# Substitutions in a nanobody designed against Cas2

The starting design was a nanobody (VHH) of 122 residues, for which no reliable placement on the target could be modelled. The target was the CRISPR-associated endoribonuclease Cas2 from Methylothermaceae, or possibly one domain of it.

Target sequence: MSLHQKRPHLVCYDIADPGRLGRVHRYLKKTGLALQYSVFLLHVNARQLEKIHAALERVIDPVEDDIRIYPLPLQPQWESFGQPMWPETFVPQTLPLPPESGMVE

Starting design: QVQLVETGGGLVQAGGSLRLSCAASGNTSRIFMMGWYRQAPGKQRELVAAIFRLGRIVYADSVQGRFTISRDNAKNAVYLQMNSLTPEDTAVYFCNAEVLGSSPFDDSYEYWGQGTQVTVSS

Computed backbone of the complex, before any changes:
Amino acid sequence: MSLHQKRPHLVCYDIADPGRLGRVHRYLKKTGLALQYSVFLLHVNARQLEKIHAALERVIDPVEDDIRIYPLPLQPQWESFGQPMWPETFVPQTLPLPPESGMVE
Amino acid sequence: QVQLVETGGGLVQAGGSLRLSCAASGNTSRIFMMGWYRQAPGKQRELVAAIFRLGRIVYADSVQGRFTISRDNAKNAVYLQMNSLTPEDTAVYFCNAEVLGSSPFDDSYEYWGQGTQVTVSS
């Protein structure tokens, strides 16, 4: 069941108003890893992603603000240079998760 | 704040069809997901089908190709067309809605209907 399979996503945003910016930042900080000031890595399934999308839409100004969400492969490749900004053990993984526990498969 | 009313359950012979309806009333503007779960005697409640605000649809594998969820936004209603029914589909079917809180980032709320019995005889 794809509803339960978590996949990595990049959330990138540019928000014009300082108040809306702070609200979005605090929200995403609770749900994912900050990679850069306005870039977060989230590990979410389809239900979680839809909820995040709906919540962000209610906060942003569609004329002034921009949020983009990029789904990533289950095992994305990346390179890093300089001082690591996050623990090495925080790596997106292919999870053998069934969908919701006790459900489907 | 959201009330869900299911209709359309009943007794049907194997191979037959039923159509379930669920109407939502109350503060429906913040609904971001509606769907159907079912619970057979002695089993856990399981997802059958869900439809999200932006149109994504999810089905349980056991009903894929036989059941179809649809929505009428004007009526705040969802429907489950169930075809090719088997006795293993016998269960109480519950309508479910997930509703965003007043503030955008508050926790969401789940609402459930009372359930409607579907019985498939051989």
């Amino acid at each position: 069941m794809s509803l339960h399979q978590k996949r990595p996503h990049l959330v990138c945003y540019d928000i014009a108003d300082p108040g809306r910016l702070g609200r979005v930042h605090r929200y995403l900080k609770k749900t994912g890893l900050a990679l850069q000031y306005s870039v977060f890595l989230l590990h979410v399934n389809a239900r979680q992603l839809e909820k995040i999308h709906a919540a962000l839409e209610r906060v942003i100004d569609p004329v002034e603000d921009d949020i983009r969400i990029y789904p990533l492969p289950l095992q994305p490749q990346w390179e890093s240079f300089g001082q690591p900004m996050w623990p090495e053990t925080f790596v997106p993984q292919t999870l053998p998760l069934p969908p919701e526990s006790g459900m489907v498969e | 704040q959201v009330q869900l009313v299911e209709t359309g359950g009943g007794l049907v012979q194997a191979g037959g069809s039923l159509r379930l309806s669920c109407a939502a009333s109350g503060n429906t503007s913040r609904i971001f997901m509606m769907g159907w779960y079912r619970q057979a005697p002695g089993k856990q409640r399981e997802l059958v089908a869900a439809i999200f605000r932006l149109g994504r649809i999810v089905y349980a594998d056991s009903v894929q190709g036989r059941f179809t969820i649809s929505r009428d936004n004007a009526k705040n209603a969802v429907y489950l067309q169930m075809n090719s029914l088997t006795p293993e589909d016998t269960a109480v079917y519950f309508c479910n809605a997930e509703v965003l809180g007043s503030s955008p980032f508050d926790d969401s709320y789940e609402y459930w209907g009372q359930g409607t019995q579907v019985t498939v005889s051989s």

All structures and outcomes here are computed predictions, and experiments might show otherwise. Residues are numbered sequentially along each chain, not by an antibody scheme, and belong to the binder unless assigned to the target. Each trial modified the best design so far, the incumbent, and was compared with it.

## Trial 1: p.Tyr59Asn

Tyr59 in CDR2, which had no assignable contacts, was replaced by the smaller, polar asparagine. Here the substitution was predicted to keep binding steady. The placement remained uncertain, so little could be learned about the lost ring, and the starting design stayed the incumbent.

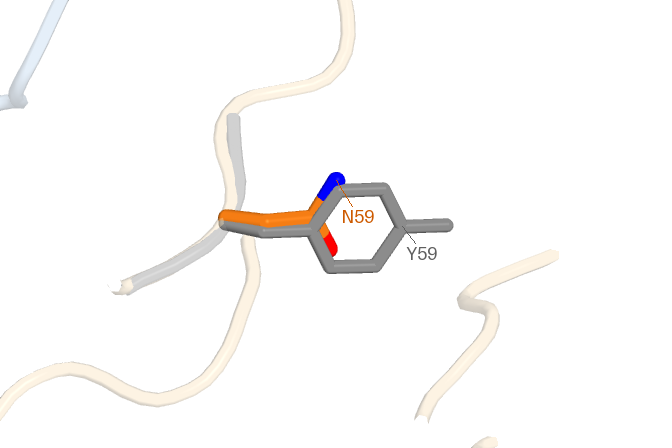
The p.Tyr59Asn site, with the old binder laid onto the new pose and no target residue near enough to draw (in all close-ups, the old side chain is gray, the new one orange and target residues blue). These views use one predicted model apiece and draw its polar contacts as dashes; a bond that most other predictions lack is treated as absent in the text.

## Trial 2: p.Leu54Ile

Leu54 in CDR2, also without known partners, became its isomer isoleucine. The computed verdict was unchanged binding. Moving the branch point preserved size and hydrophobicity, and the binder still found no settled position. The substitution was not retained.

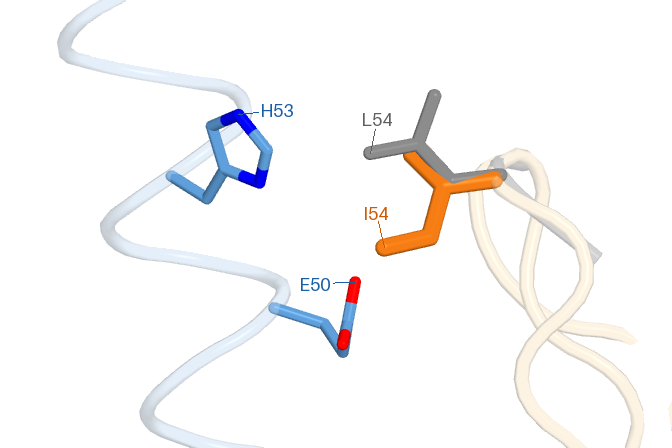
Close-up of p.Leu54Ile with target Glu50 and His53.

## Trial 3: p.Ser103Tyr

Ser103 in CDR3 had no established contacts when it was exchanged for tyrosine. Predicted target engagement was comparable to that of the incumbent, which stayed. The new ring only grazed target Arg58, suggesting that the extra bulk was tolerated but found little to grip.

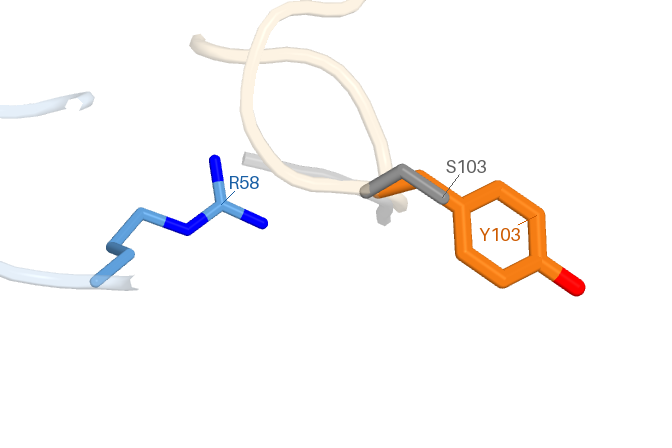
Close-up of p.Ser103Tyr with target Arg58.

## Trial 4: p.Phe105Tyr + p.Glu110Asp

In CDR3, Phe105 gained a hydroxyl group and Glu110 was shortened to aspartate. Neither original residue had a defined partner. Here the pair lowered predicted binding and was discarded. The variant had no dependable placement, and this trial alone could not divide the loss between the substitutions.

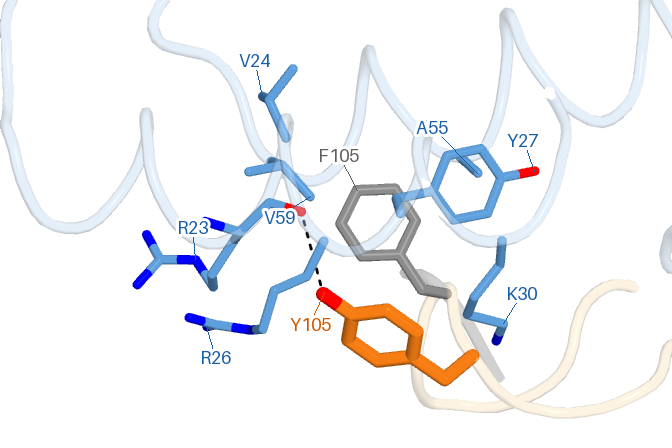
Close-up of p.Phe105Tyr with target Arg23, Val24, Arg26, Tyr27, Lys30, Ala55 and Val59.

## Trial 5: p.Asp107Asn

Asp107 in CDR3, whose contacts were undetermined, became asparagine, losing its charge while keeping its shape. The verdict was unchanged binding in the model, and the incumbent stood. The complex remained ill defined, with no sign that this charge mattered.

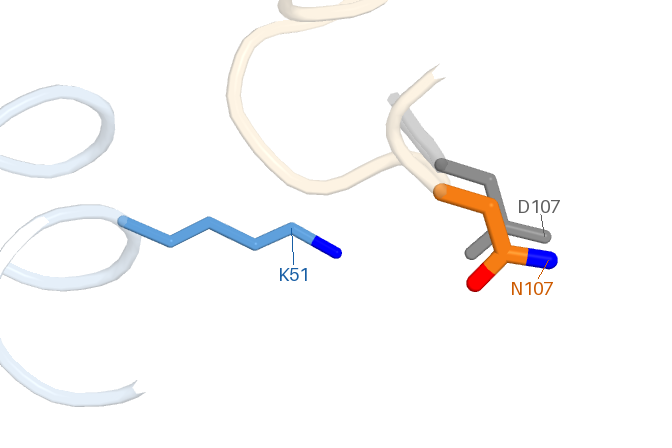
Close-up of p.Asp107Asn with target Lys51.

## Trial 6: p.Glu110Gln

Glu110 in CDR3, without an assigned partner, was neutralized to glutamine. Computed engagement was similar to the incumbent's, and the substitution was not kept. Gln110 made marginal contact with target Arg47. An amide can hydrogen-bond to arginine but cannot form a salt bridge, and it brought no evident advantage.

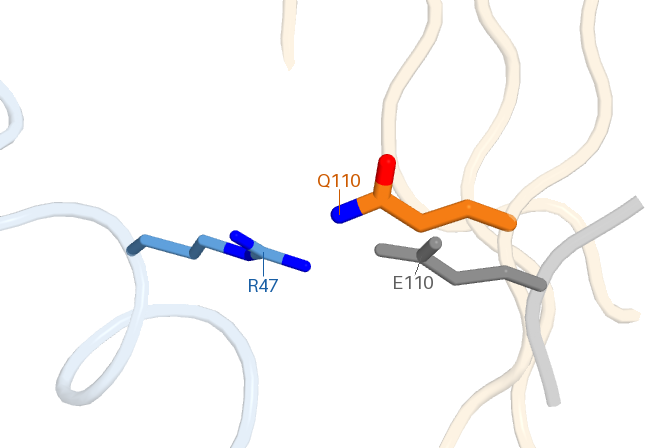
Close-up of p.Glu110Gln with target Arg47.

## Trial 7: p.Phe105Tyr

Phe105 in CDR3, still without defined contacts, was changed to tyrosine on its own. Here the substitution was predicted to lower binding and was dropped. It was therefore enough to cause a loss without p.Glu110Asp. The hydroxyl may have been too bulky or polar for its surroundings, although the model was too uncertain to show this.

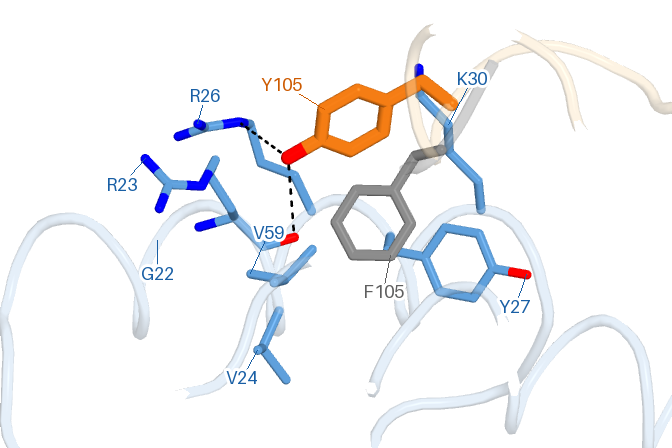
Close-up of p.Phe105Tyr with target Gly22, Arg23, Val24, Arg26, Tyr27, Lys30 and Val59.

## Trial 8: p.Arg56Ser + p.Leu100Asp

Arg56 in CDR2 became serine and Leu100 in CDR3 became aspartate, neither having had identifiable contacts. The modelled verdict was reduced binding, so the incumbent remained. No trustworthy placement emerged. Putting a carboxylate in place of a hydrophobic side chain can be costly, but the loss of the arginine could equally have been responsible.

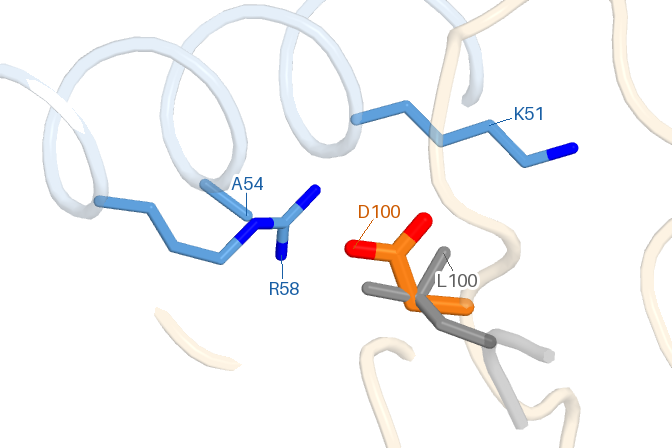
Close-up of p.Leu100Asp with target Lys51, Ala54 and Arg58, the old binder laid onto the new pose.

## Trial 9: p.Arg30Lys + p.Gly101Asp

Arg30 in CDR1 was exchanged for lysine and Gly101 in CDR3 for aspartate. Contacts were unknown for both original residues. Predicted engagement fell relative to the incumbent, and the pair was set aside. Aspartate might have excluded a loop conformation open to glycine, but the binder's position was unresolved and neither substitution was tested alone.

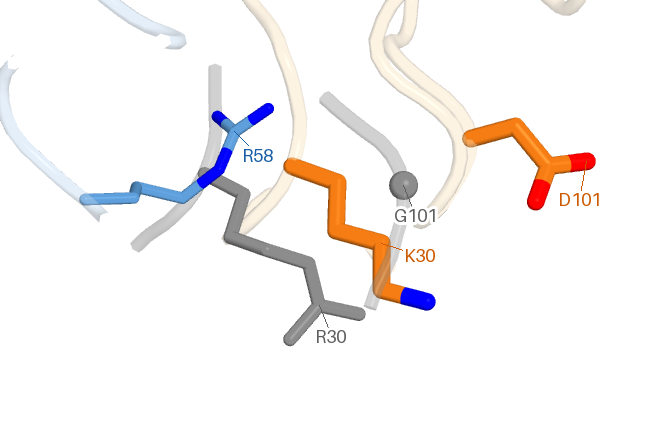
Close-up of p.Arg30Lys + p.Gly101Asp with target Arg58.

## Trial 10: p.Val58Asn + p.Glu98Met

Val58 in CDR2 became the polar asparagine, and Glu98 in CDR3 the nonpolar methionine. Neither had a known partner beforehand. Here the combination left predicted binding steady and was not adopted. With the interface still undefined, two negligible effects could not be distinguished from two that cancelled.

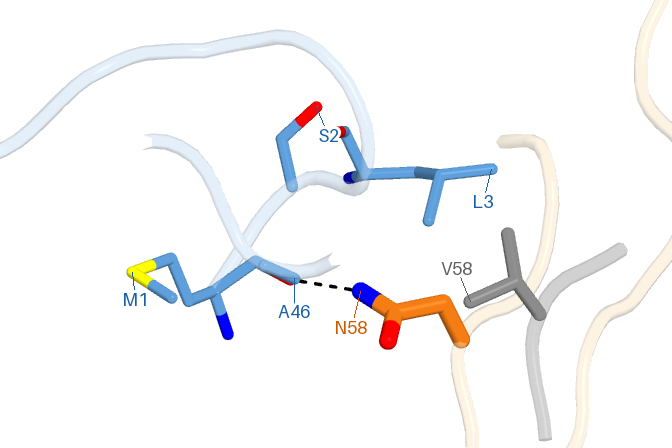
Close-up of p.Val58Asn with target Met1, Ser2, Leu3 and Ala46.

## Trial 11: p.Pro104Ile

Pro104 in CDR3, which had no assignable contacts, was replaced by isoleucine. The computed verdict was improved binding, and the variant became the incumbent. The binder now had a defined placement, with Ile104 nestled against target Tyr27, Ala55, Arg58 and Val59. The branched hydrocarbon probably suited this largely nonpolar helical patch and anchored the loop. Release from proline's backbone constraint may also have helped.

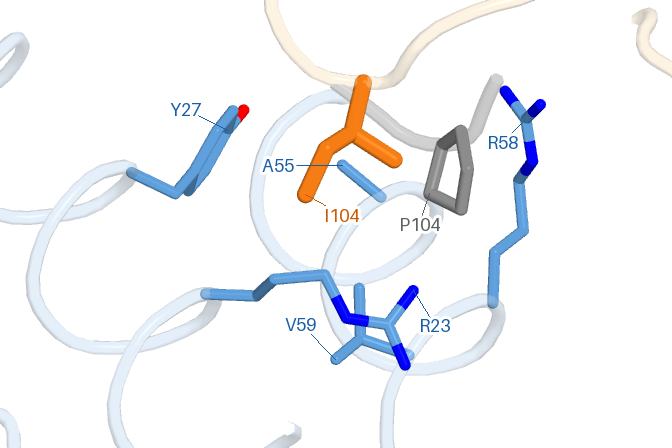
Close-up of p.Pro104Ile with target Arg23, Tyr27, Ala55, Arg58 and Val59.

## Trial 12: p.Ser103Gly

Ser103 in CDR3, which now brushed target Arg58, became glycine. Predicted engagement fell far below that of the incumbent, which was kept. The binder could no longer be placed reliably, a larger effect than so light a contact would explain. Since tyrosine had been tolerated here, albeit in the starting design, the likelier cause was added backbone flexibility beside Ile104.

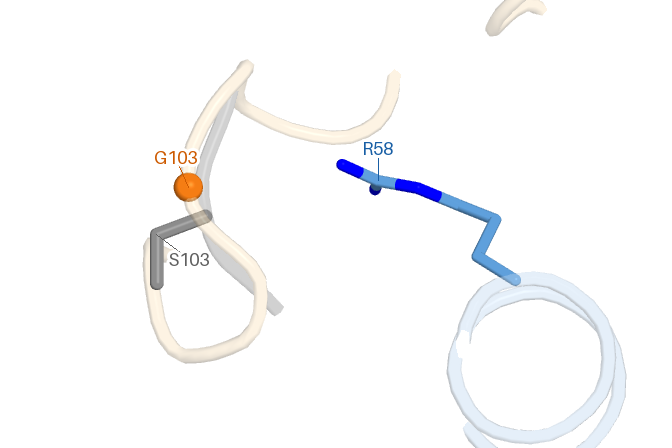
Close-up of p.Ser103Gly with target Arg58.

## Trial 13: p.Phe32Met

Phe32 in CDR1 rested against target Glu50 and Lys51 and was changed to methionine. Here the substitution was predicted to hold binding steady, and it was not carried forward. Met32 kept the same partners, while Leu100 lost its contact with target Ala54. A flexible nonpolar chain apparently covered the stems of these charged residues about as well as a ring.

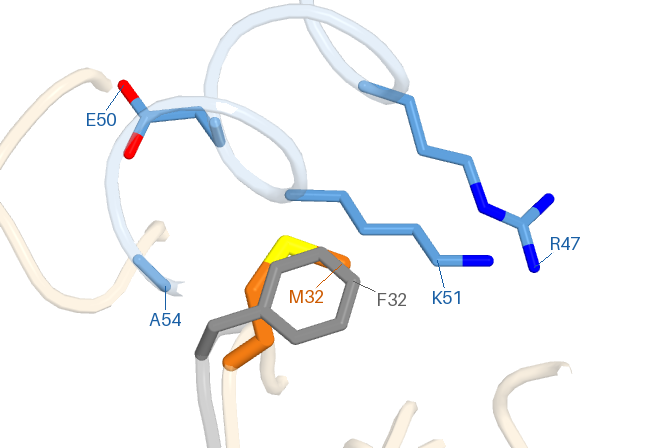
Close-up of p.Phe32Met with target Arg47, Glu50, Lys51 and Ala54.

## Trial 14: p.Met33Phe + p.Val58Tyr

Met33 in CDR1, at the edge of contact with target Arg47, became phenylalanine. Val58 in CDR2, which lay against target Leu3, became tyrosine. The verdict was improved predicted binding, and both substitutions joined p.Pro104Ile in the incumbent.

Phe33 pressed against target Leu3 and Arg47, and Tyr58 maintained the contact with target Leu3. Elsewhere, Phe52 reached target Ala46, while Asn96 and Ser108 formed hydrogen bonds to target Arg47 and Lys51, respectively. The larger rings plausibly filled space around the target's N-terminal leucine and tightened the neighbouring interface, though neither could be credited separately.

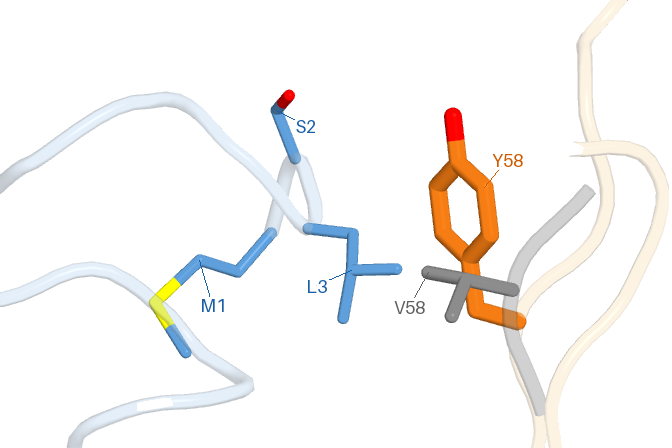
Close-up of p.Val58Tyr with target Met1, Ser2 and Leu3.

## Trial 15: p.Leu54Tyr

Leu54 in CDR2, which leaned on target His53, was replaced by tyrosine. Modelled engagement was comparable to the incumbent's, so the leucine stayed. Tyr54 lay along target Glu50, His53, Ala54 and Glu57, with a backbone hydrogen bond to that Glu50 and a hydrogen bond to that Glu57. However, Arg53 lost its contact with target Ala54 and its salt bridge to target Glu57. The tyrosine appeared to take over its neighbour's partners for no net gain.

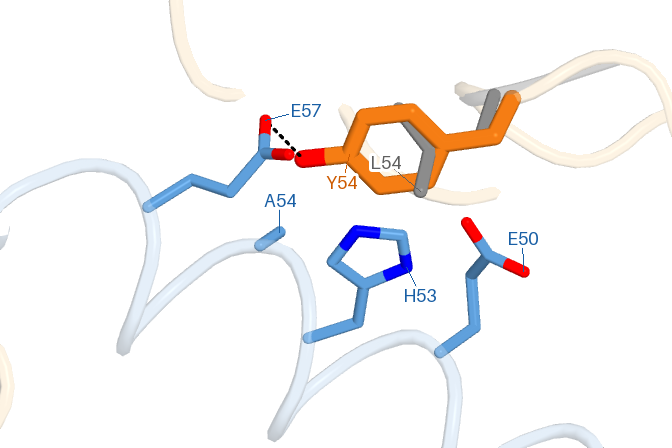
Close-up of p.Leu54Tyr with target Glu50, His53, Ala54 and Glu57.

## Trial 16: p.Ser102Pro

Ser102 in CDR3, hydrogen-bonded through its backbone to target Arg58, became proline. Here predicted binding held steady, and the incumbent was unchanged. Pro102 preserved the bond, presumably through its carbonyl oxygen. The position seemed to depend on main-chain geometry more than on the serine hydroxyl.

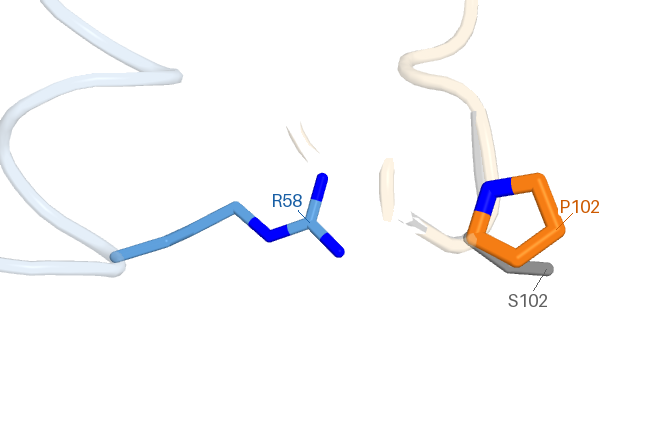
Close-up of p.Ser102Pro with target Arg58.

## Trial 17: p.Arg53Gly

Arg53 in CDR2 contacted target Ala54 and formed a salt bridge with target Glu57 before being reduced to glycine. The computed verdict was unchanged binding, and the substitution was not taken up. Gly53 merely skimmed target Glu50, so the contacts did not explain the tolerance. One possibility is that the salt bridge repaid little more than the cost of desolvating and ordering the arginine.

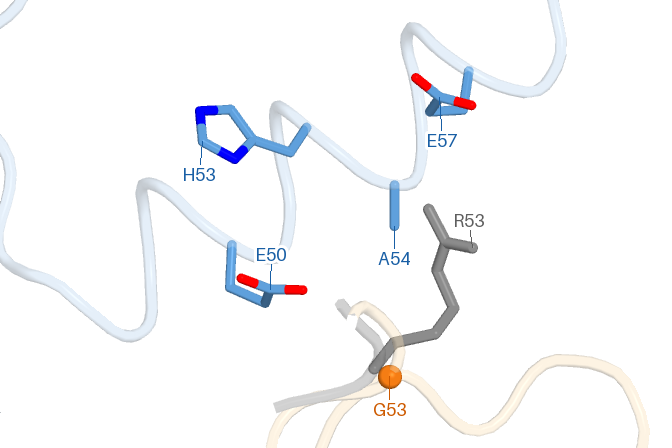
Close-up of p.Arg53Gly with target Glu50, His53, Ala54 and Glu57.

## Trial 18: p.Phe52Leu

Phe52 in CDR2, in contact with target Leu3, Ala46, Arg47 and Glu50, was exchanged for leucine. Predicted engagement improved over the incumbent's, and the substitution was accepted. Leu52 retained only target Glu50, but Arg53 gained contact with that same residue, Tyr58 with target Ser2, and Leu100 with target Ala55. The smaller side chain may have relieved crowding near Phe33 and Tyr58, letting the surrounding residues settle closer.

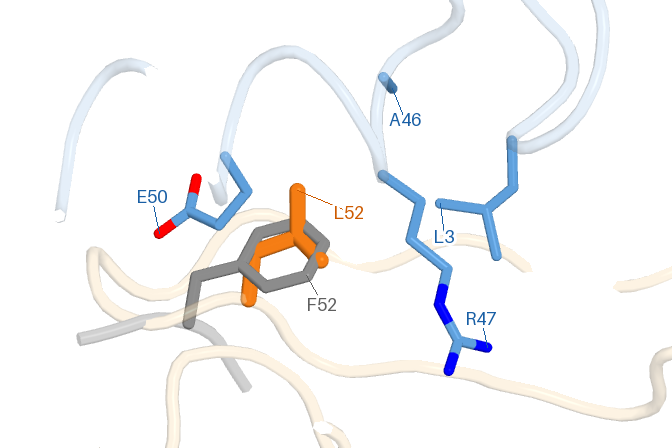
Close-up of p.Phe52Leu with target Leu3, Ala46, Arg47 and Glu50.

## The resulting design

The best design overall carried p.Met33Phe + p.Phe52Leu + p.Val58Tyr + p.Pro104Ile. It was predicted to bind far better than the starting design, and its interface was modelled with confidence.

Final design: QVQLVETGGGLVQAGGSLRLSCAASGNTSRIFFMGWYRQAPGKQRELVAAILRLGRIYYADSVQGRFTISRDNAKNAVYLQMNSLTPEDTAVYFCNAEVLGSSIFDDSYEYWGQGTQVTVSS

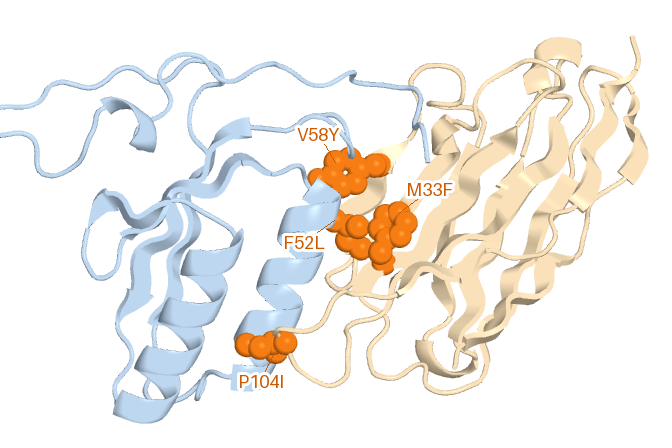
The whole final complex, with the target in pale blue, the binder in pale orange and the side chains that differ from the start as orange spheres.

## What the predictions favored against this target

The predictions favored a hydrophobic anchor in CDR3, with Ile104 on target Tyr27, Ala55, Arg58 and Val59. It was flanked by Phe105 on target Arg26 and Tyr27, and by Leu100 on target Ala54 and Ala55. The backbones of Gly101 and Ser102 hydrogen-bonded to target Arg58.

Around target Leu3, the preferred arrangement was aromatic residues at positions 33 and 58, introduced together, with the smaller leucine at 52. Framework residues extended this surface: Leu47 met target Leu3, while Tyr37 and Trp112 met target Met103.

Polar and acidic partners surrounded target Arg47, which formed hydrogen bonds with Tyr37 and Asn96 and salt bridges with Glu98 and Glu110. Their individual value was uncertain, since the glutamates were varied only before the binder had a defined position. Positions 32, 53, 54 and 102 tolerated the replacements tried, and extra contacts at 54 brought no predicted gain.

The predictions argued most strongly against glycine at 103, and also against tyrosine at 105. Aspartate at 100 or 101 was suspect, although each was seen only alongside another substitution. Arg30 remained close to the like-charged target Arg58, a possible repulsion whose removal was never tested on its own.